Designing a nanobody against a Thermocrinis UPF0102 protein

The target is UPF0102 protein SAMN05444391_1363 from Thermocrinis.

Target sequence: MSTSKKGRLFEELAVRYLESLGYRILCRNYHCRYSEIDIVAQDGSCLVFVEVKGSNTSCDPLEKVDKRKVQRLLACAEMFLQNHPADECRVDIIVVHKGRLSHIKGVELF

Starting nanobody, numbered sequentially rather than by an antibody scheme: QVQLVETGGGLVQPGGSLRLSCTASGFIFSIGARTWYRQAPGKQRELVAVIGVFIPNINYTDSVRGRFTISRDNTKNMVYLQMNSLKPEDTAVYYCNVKGTKSWGQGTQVTVSS

Here is the predicted structure of the unmutated complex.
Amino acid sequence: MSTSKKGRLFEELAVRYLESLGYRILCRNYHCRYSEIDIVAQDGSCLVFVEVKGSNTSCDPLEKVDKRKVQRLLACAEMFLQNHPADECRVDIIVVHKGRLSHIKGVELF
Amino acid sequence: QVQLVETGGGLVQPGGSLRLSCTASGFIFSIGARTWYRQAPGKQRELVAVIGVFIPNINYTDSVRGRFTISRDNTKNMVYLQMNSLKPEDTAVYYCNVKGTKSWGQGTQVTVSS
């Protein structure tokens, strides 16, 4: 994970990118007792849970060895949903590499 | 939108059993807590049971505790309500829902009468 300064910069880039697509930002750094979600946004009626990563590669989706980390992330999403009704949701990953953004929409975590 | 389909209702005598099933489409069904509600004629819709997915919790309304069992099958994206020792006061339309959603299915009628 990057330092707090680098992580904040990546998050700010991700937020501005998402807003440029017309997403509404609901929350940053949503902290639940299980973990944290970097950005929670809306793409129309769809609730989007966004993870922001810095990387030297363009794509590195979650693998089975990260199963507990994925489960804790999804527990936070489950908690968010209890207080923010939605009929659709998804998980997105934004990878920031040397100022370039890669947006992976609708990551399948199973 | 999420589509919710309840099945398994029917007419049964007091003391009988029924098993309700619920399917839902959409990723939100995979992560949102699953609930059963019921609505008797002239009454408000009431919570019957809830089961979390990643948050470990199972709860029942007092009138069904010990008689009804909520369960889920994540591989089939199914939620069930096993209803034992049915009583006339259990007569209602039963709805499944994914907690945090605004959409409702058509429900399934359960009628308990002699």

All structures and binding effects here are computed, and none has been measured.

1. In the starting nanobody, G32 in CDR1 grazes target E78 and L81, while K102 in CDR3 rests on target P85 and hydrogen-bonds to D87 through backbone. What does G32H/K102L do? Result: The predicted effect is strongly negative, with no reliable binding pose. Histidine may not fit where glycine sits, though leucine could also be responsible.

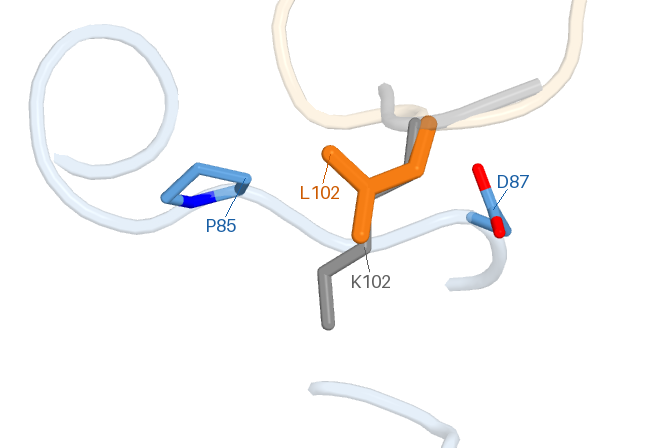
K102L is overlaid on the earlier pose near target P85 and D87, with the old side chain gray, the new one orange and target residues blue. The close-ups each come from a single predicted structure, whose polar contacts are dashed; a bond that most other predictions lack is treated as absent in the text.

2. Binder I31 in CDR1 contacts target L81 and C89; F54 in CDR2 lies against target Q71, L74, A75 and F110, with a backbone hydrogen bond to E78. How does I31V/F54W compare? Result: Predicted affinity is higher, and this becomes the best design so far. V31 adds target A77, while W54 keeps the helix contacts but loses F110, as does binder F27. Binder I28 gains target E88, and T101 gains D87. The smaller aliphatic group and broader ring may together seat the loops better.

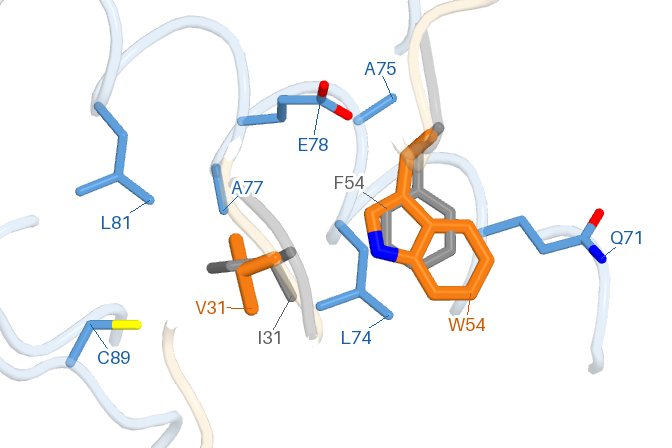
I31V/F54W is shown with target Q71, L74, A75, A77, E78, L81 and C89.

3. In CDR3, K99 brushes target L81, and K102 lies against target D87 with a backbone hydrogen bond. Does K99R/K102S matter? Result: Predicted binding is essentially unchanged, so neither mutation is kept. R99 only skims target L81 and Q82. S102 keeps the backbone bond and adds another hydrogen bond to D87, while binder T101 loses that contact. Lysine's charge at 102 seems dispensable.

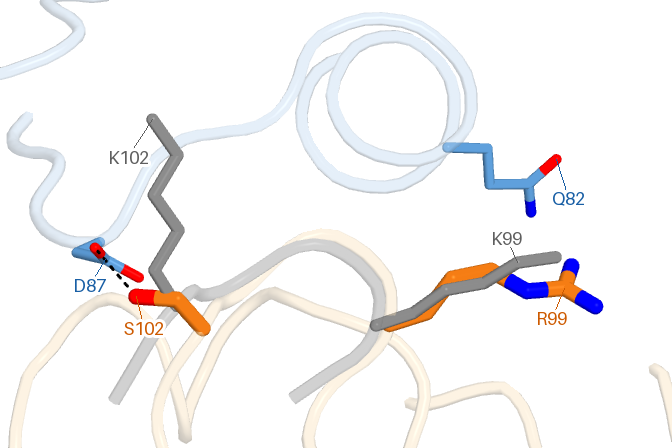
K99R/K102S is shown with target Q82 and D87.

4. Binder I28 in CDR1 nestles among target L81 and A86 through C89, and V53 in CDR2 makes a backbone hydrogen bond to target E78. What follows from I28Y/V53N? Result: The pair is expected to hurt badly, and no convincing complex forms. Tyrosine may be too large for isoleucine's niche, but asparagine's share is unknown.

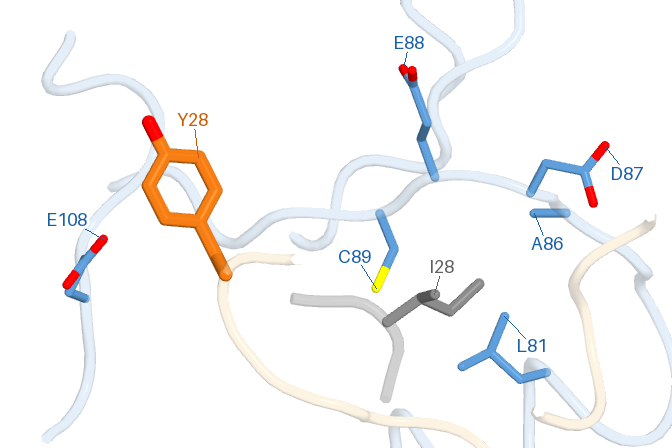
I28Y is overlaid on the earlier pose among target L81 and A86 through C89.

5. Binder G52 in CDR2 just reaches target E78, and G100 in CDR3 just reaches target P85 and A86. What if both gain side chains, as G52S/G100R? Result: The design scores far below the best design so far, without a dependable pose. Arginine is much the larger addition and plausibly crowds the end of the target helix.

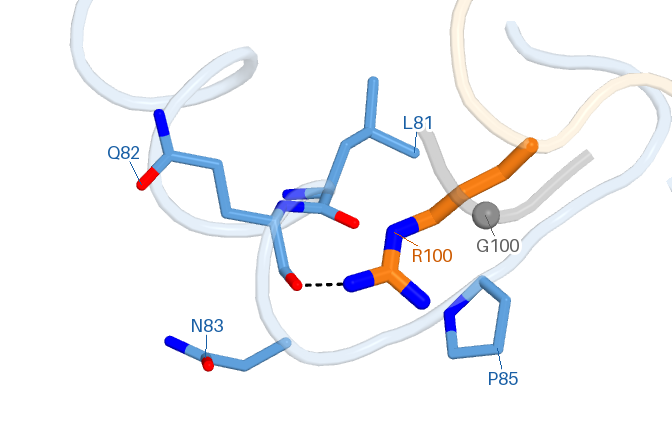
G100R is shown with target L81, Q82, N83 and P85.

6. Binder V31 sits against target A77, L81 and C89, and G100 lightly touches target P85 and A86. How do the larger hydrophobic groups of V31F/G100L fare? Result: Predicted affinity is much lower, and the pose is uncertain. Hydrophobic groups need room to be buried, and either position may lack it.

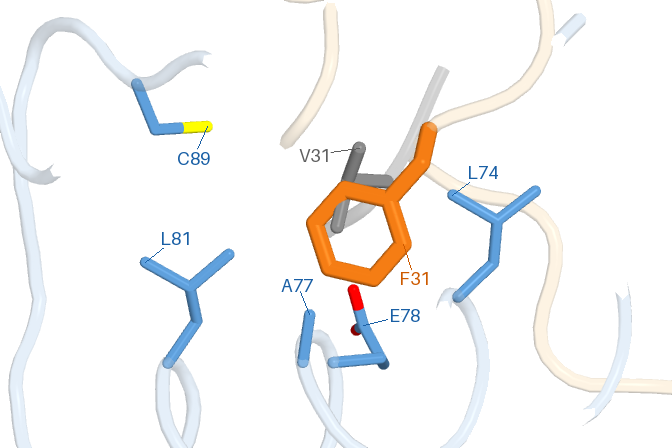
V31F is shown with target L74, A77, E78, L81 and C89.

7. Next to binder G100, which skims target P85 and A86, T101 leans on target D87. What is the effect of G100R/T101Y? Result: The pair is predicted to diminish binding sharply, leaving no credible pose. Large residues at 100 have now fared poorly with different partners, suggesting a tight spot, although none is tested alone.

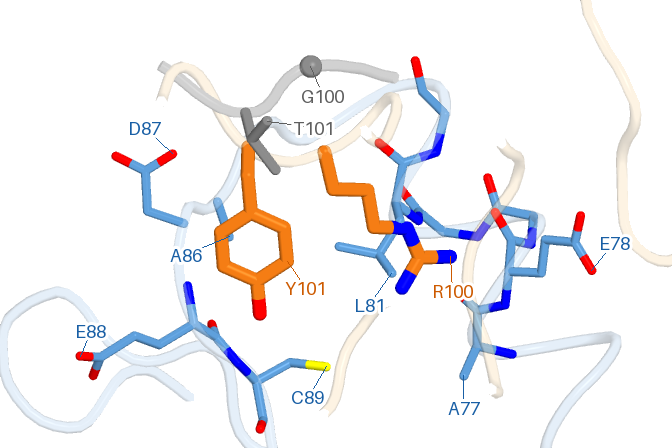
G100R/T101Y is overlaid on the earlier pose near target A77 through Q82 and A86 through C89.

8. Binder G32 has faint contact with target E78 and L81, as does P56 in CDR2 with target Y34. What do the charges of G32K/P56D bring? Result: The predicted effect is heavily negative, with no trustworthy pose. Lysine could in principle pair with E78, but its length may not fit; replacing proline may also loosen CDR2.

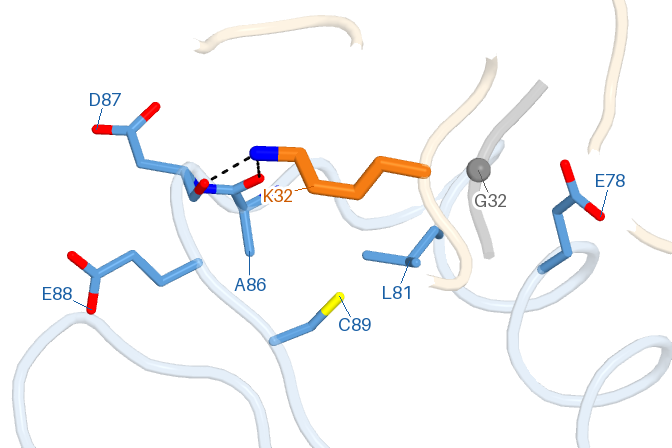
G32K is shown with target E78, L81 and A86 through C89.

9. Binder G52 grazes target E78, while W54 covers target Q71, L74 and A75 and bonds to E78 through backbone. Where does G52N/W54L land? Result: It scores far below the best design so far and finds no well-defined pose. Leucine may cover the helix less well than a ring, or asparagine may crowd E78.

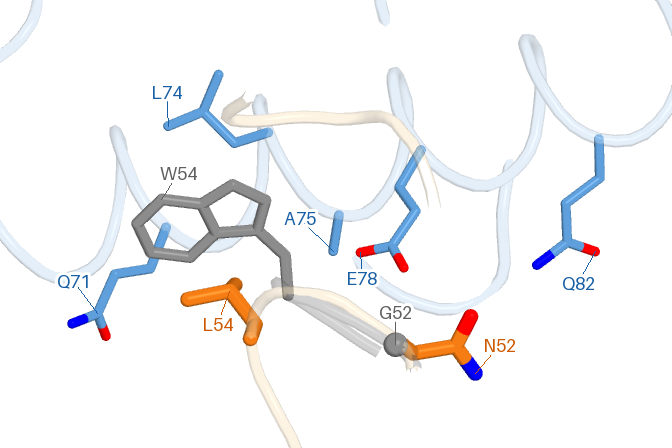
G52N/W54L is overlaid on the earlier pose with target Q71, L74, A75, E78 and Q82.

10. Binder F29 in CDR1 has no lasting target contact, and V53 makes a backbone hydrogen bond to target E78. What comes of F29S/V53A? Result: Predicted affinity is much higher, making this the best design so far. S29 still makes no steady contact, and A53 keeps the bond. Elsewhere, binder F27 regains target F110 and P56 settles against target Y34. The mutated residues' contacts do not explain the gain; smaller side chains may let the loops settle.

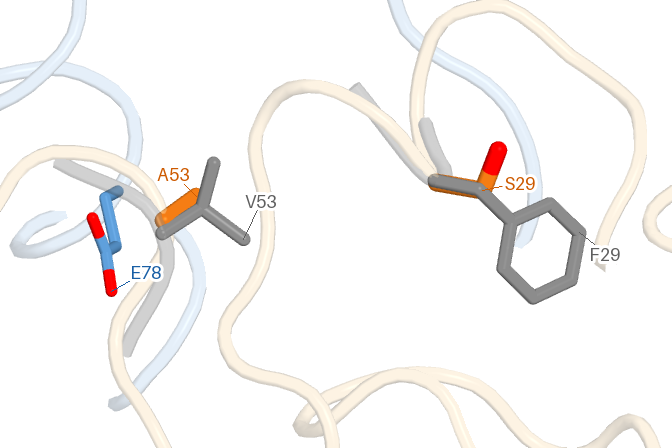
F29S/V53A is shown with target E78.

11. Binder G32 and G52 both lie at the edge of target E78, with G32 also near L81. How does G32A/G52S change things? Result: The pair is predicted to boost binding, and both mutations are carried forward. A32 still touches only lightly, but S52 hydrogen-bonds to E78, while binder I55 and P56 lose target A75 and Y34, respectively. A short hydroxyl side chain suits a carboxylate and may explain the gain. It also points to G100R as the likelier problem in design 5, although the background differs.

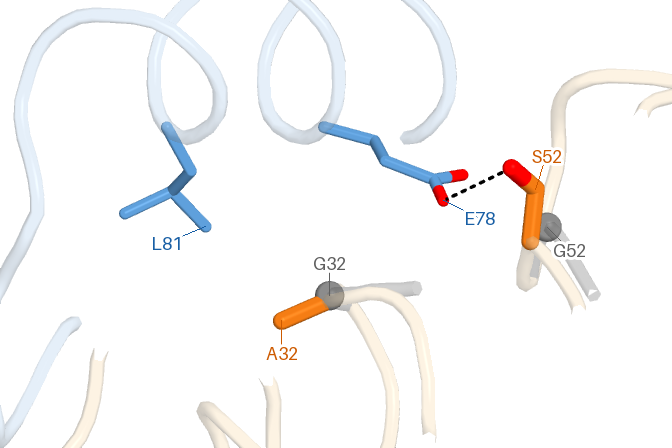
G32A/G52S is shown with target E78 and L81.

12. Binder A32 brushes target E78 and L81, and S52 hydrogen-bonds to E78. What happens with A32F/S52A? Result: These mutations are expected to hurt greatly, and no pose is reliable. Alanine cannot make the hydroxyl's bond, but glycine was tolerated at 52, so phenylalanine's bulk is the stronger suspect.

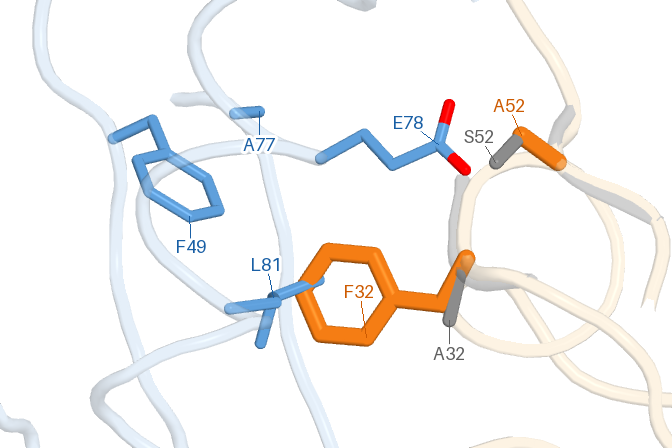
A32F/S52A is overlaid on the earlier pose with target F49, A77, E78 and L81.

13. With binder A32 again skimming target E78 and L81, and S52 bonded to E78, what about A32L/S52D? Result: Predicted affinity is lower. L32 presses on L81, but D52 puts a negative charge beside E78. Binder I28, V31 and T101 lose target L81, C89 and D87, respectively. Charge repulsion and displacement by leucine probably outweigh the new contact.

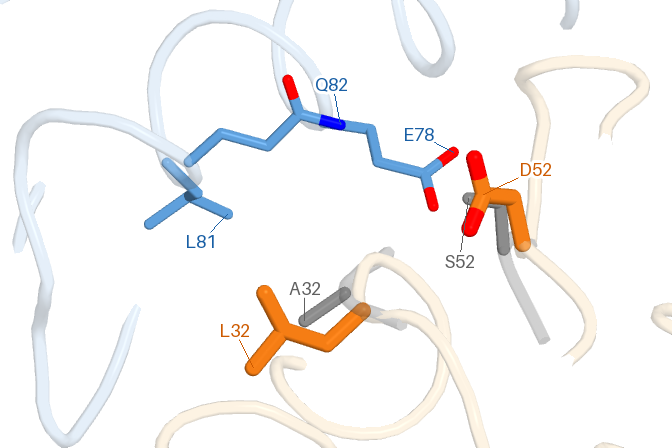
A32L/S52D is shown with target E78, L81 and Q82.

14. In CDR1, V31 now contacts target A77, E78, L81 and C89, while A33 only grazes E78. How does V31P/A33G perform? Result: The design scores far below the best design so far, with no settled pose. Proline restricts the backbone and glycine frees it, so either could distort this loop.

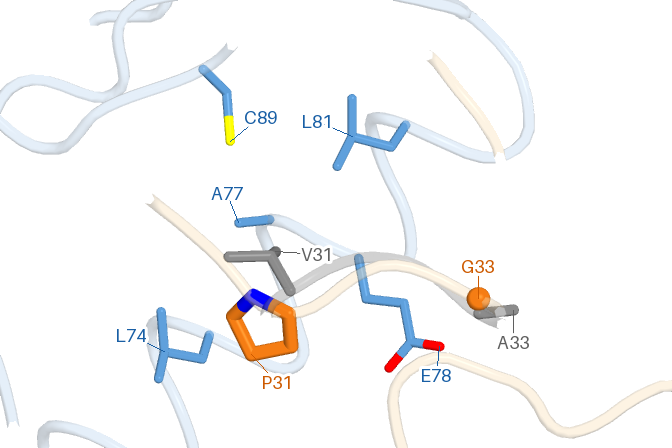
V31P/A33G is overlaid on the earlier pose with target L74, A77, E78, L81 and C89.

15. Binder I28 fills the space by target L81 and A86 through C89, and G100 lightly meets target P85 and A86. What does I28V/G100S offer? Result: The predicted effect is negative. V28 loses A86, while S100 contacts L81 and hydrogen-bonds to the backbones of L81 and A86. The new bonds may not repay the poorer filling at 28, or serine may itself strain CDR3.

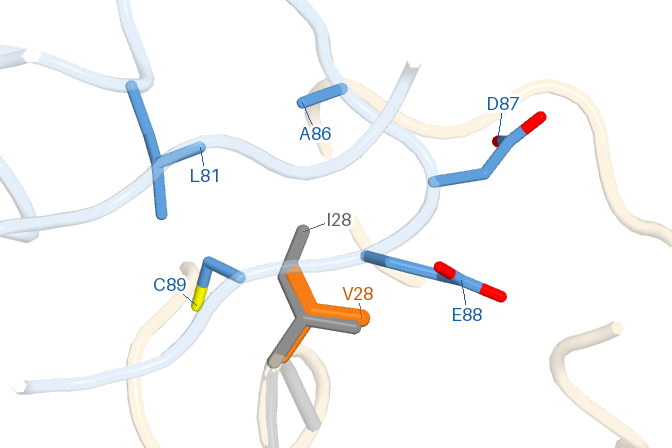
I28V is shown with target L81 and A86 through C89.

16. Binder I28 and V31 share target L81 and C89, with I28 also reaching A86 through E88, and V31 reaching A77 and E78. What does I28T/V31I do? Result: Predicted affinity is much lower. T28 hydrogen-bonds to the backbones of D87 and C89 but keeps close packing only with C89. I31 trades A77 and E78 for L74, and binder S52 loses its bond to E78. Lost hydrophobic contact and a shifted fit are likely causes.

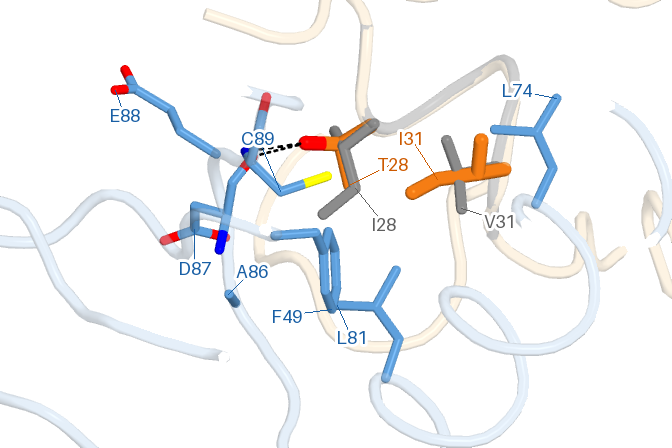
I28T/V31I is shown with target F49, L74, L81 and A86 through C89.

The best overall is design 11, carrying F29S/I31V/G32A/G52S/V53A/F54W. It scores far above the start and has a confidently predicted interface.

Final sequence: QVQLVETGGGLVQPGGSLRLSCTASGFISSVAARTWYRQAPGKQRELVAVISAWIPNINYTDSVRGRFTISRDNTKNMVYLQMNSLKPEDTAVYYCNVKGTKSWGQGTQVTVSS

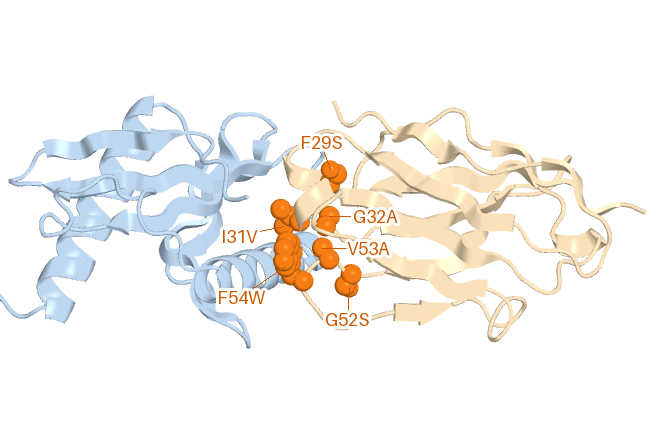
The final complex shows the target in pale blue and the binder in pale orange, with side chains that differ from the start as orange spheres.

What does this target want? The predictions favor a close hydrophobic fit from CDR1: F27 on the target's C89–V91 strand, and isoleucine at 28 and valine at 31 around target L81 and C89. In CDR2, they favor an aromatic at 54, with tryptophan lying on target Q71, L74, A75 and F110, and I55 against target E78 and M79. Target E78 is the polar anchor, hydrogen-bonded to binder S52 and, through backbone, to binder residues 53 to 55. In CDR3, T101 and K102 hold target D87, though serine appears to serve at 102.

Small residues are favored at binder positions 29, 32, 52, 53 and 100. The predictions argue against bulk at 32 or 100, aromatics at 28 or 31, shrinking I28, proline at 31 and negative charge beside target E78. Because all mutations come in pairs, these individual preferences remain inferences.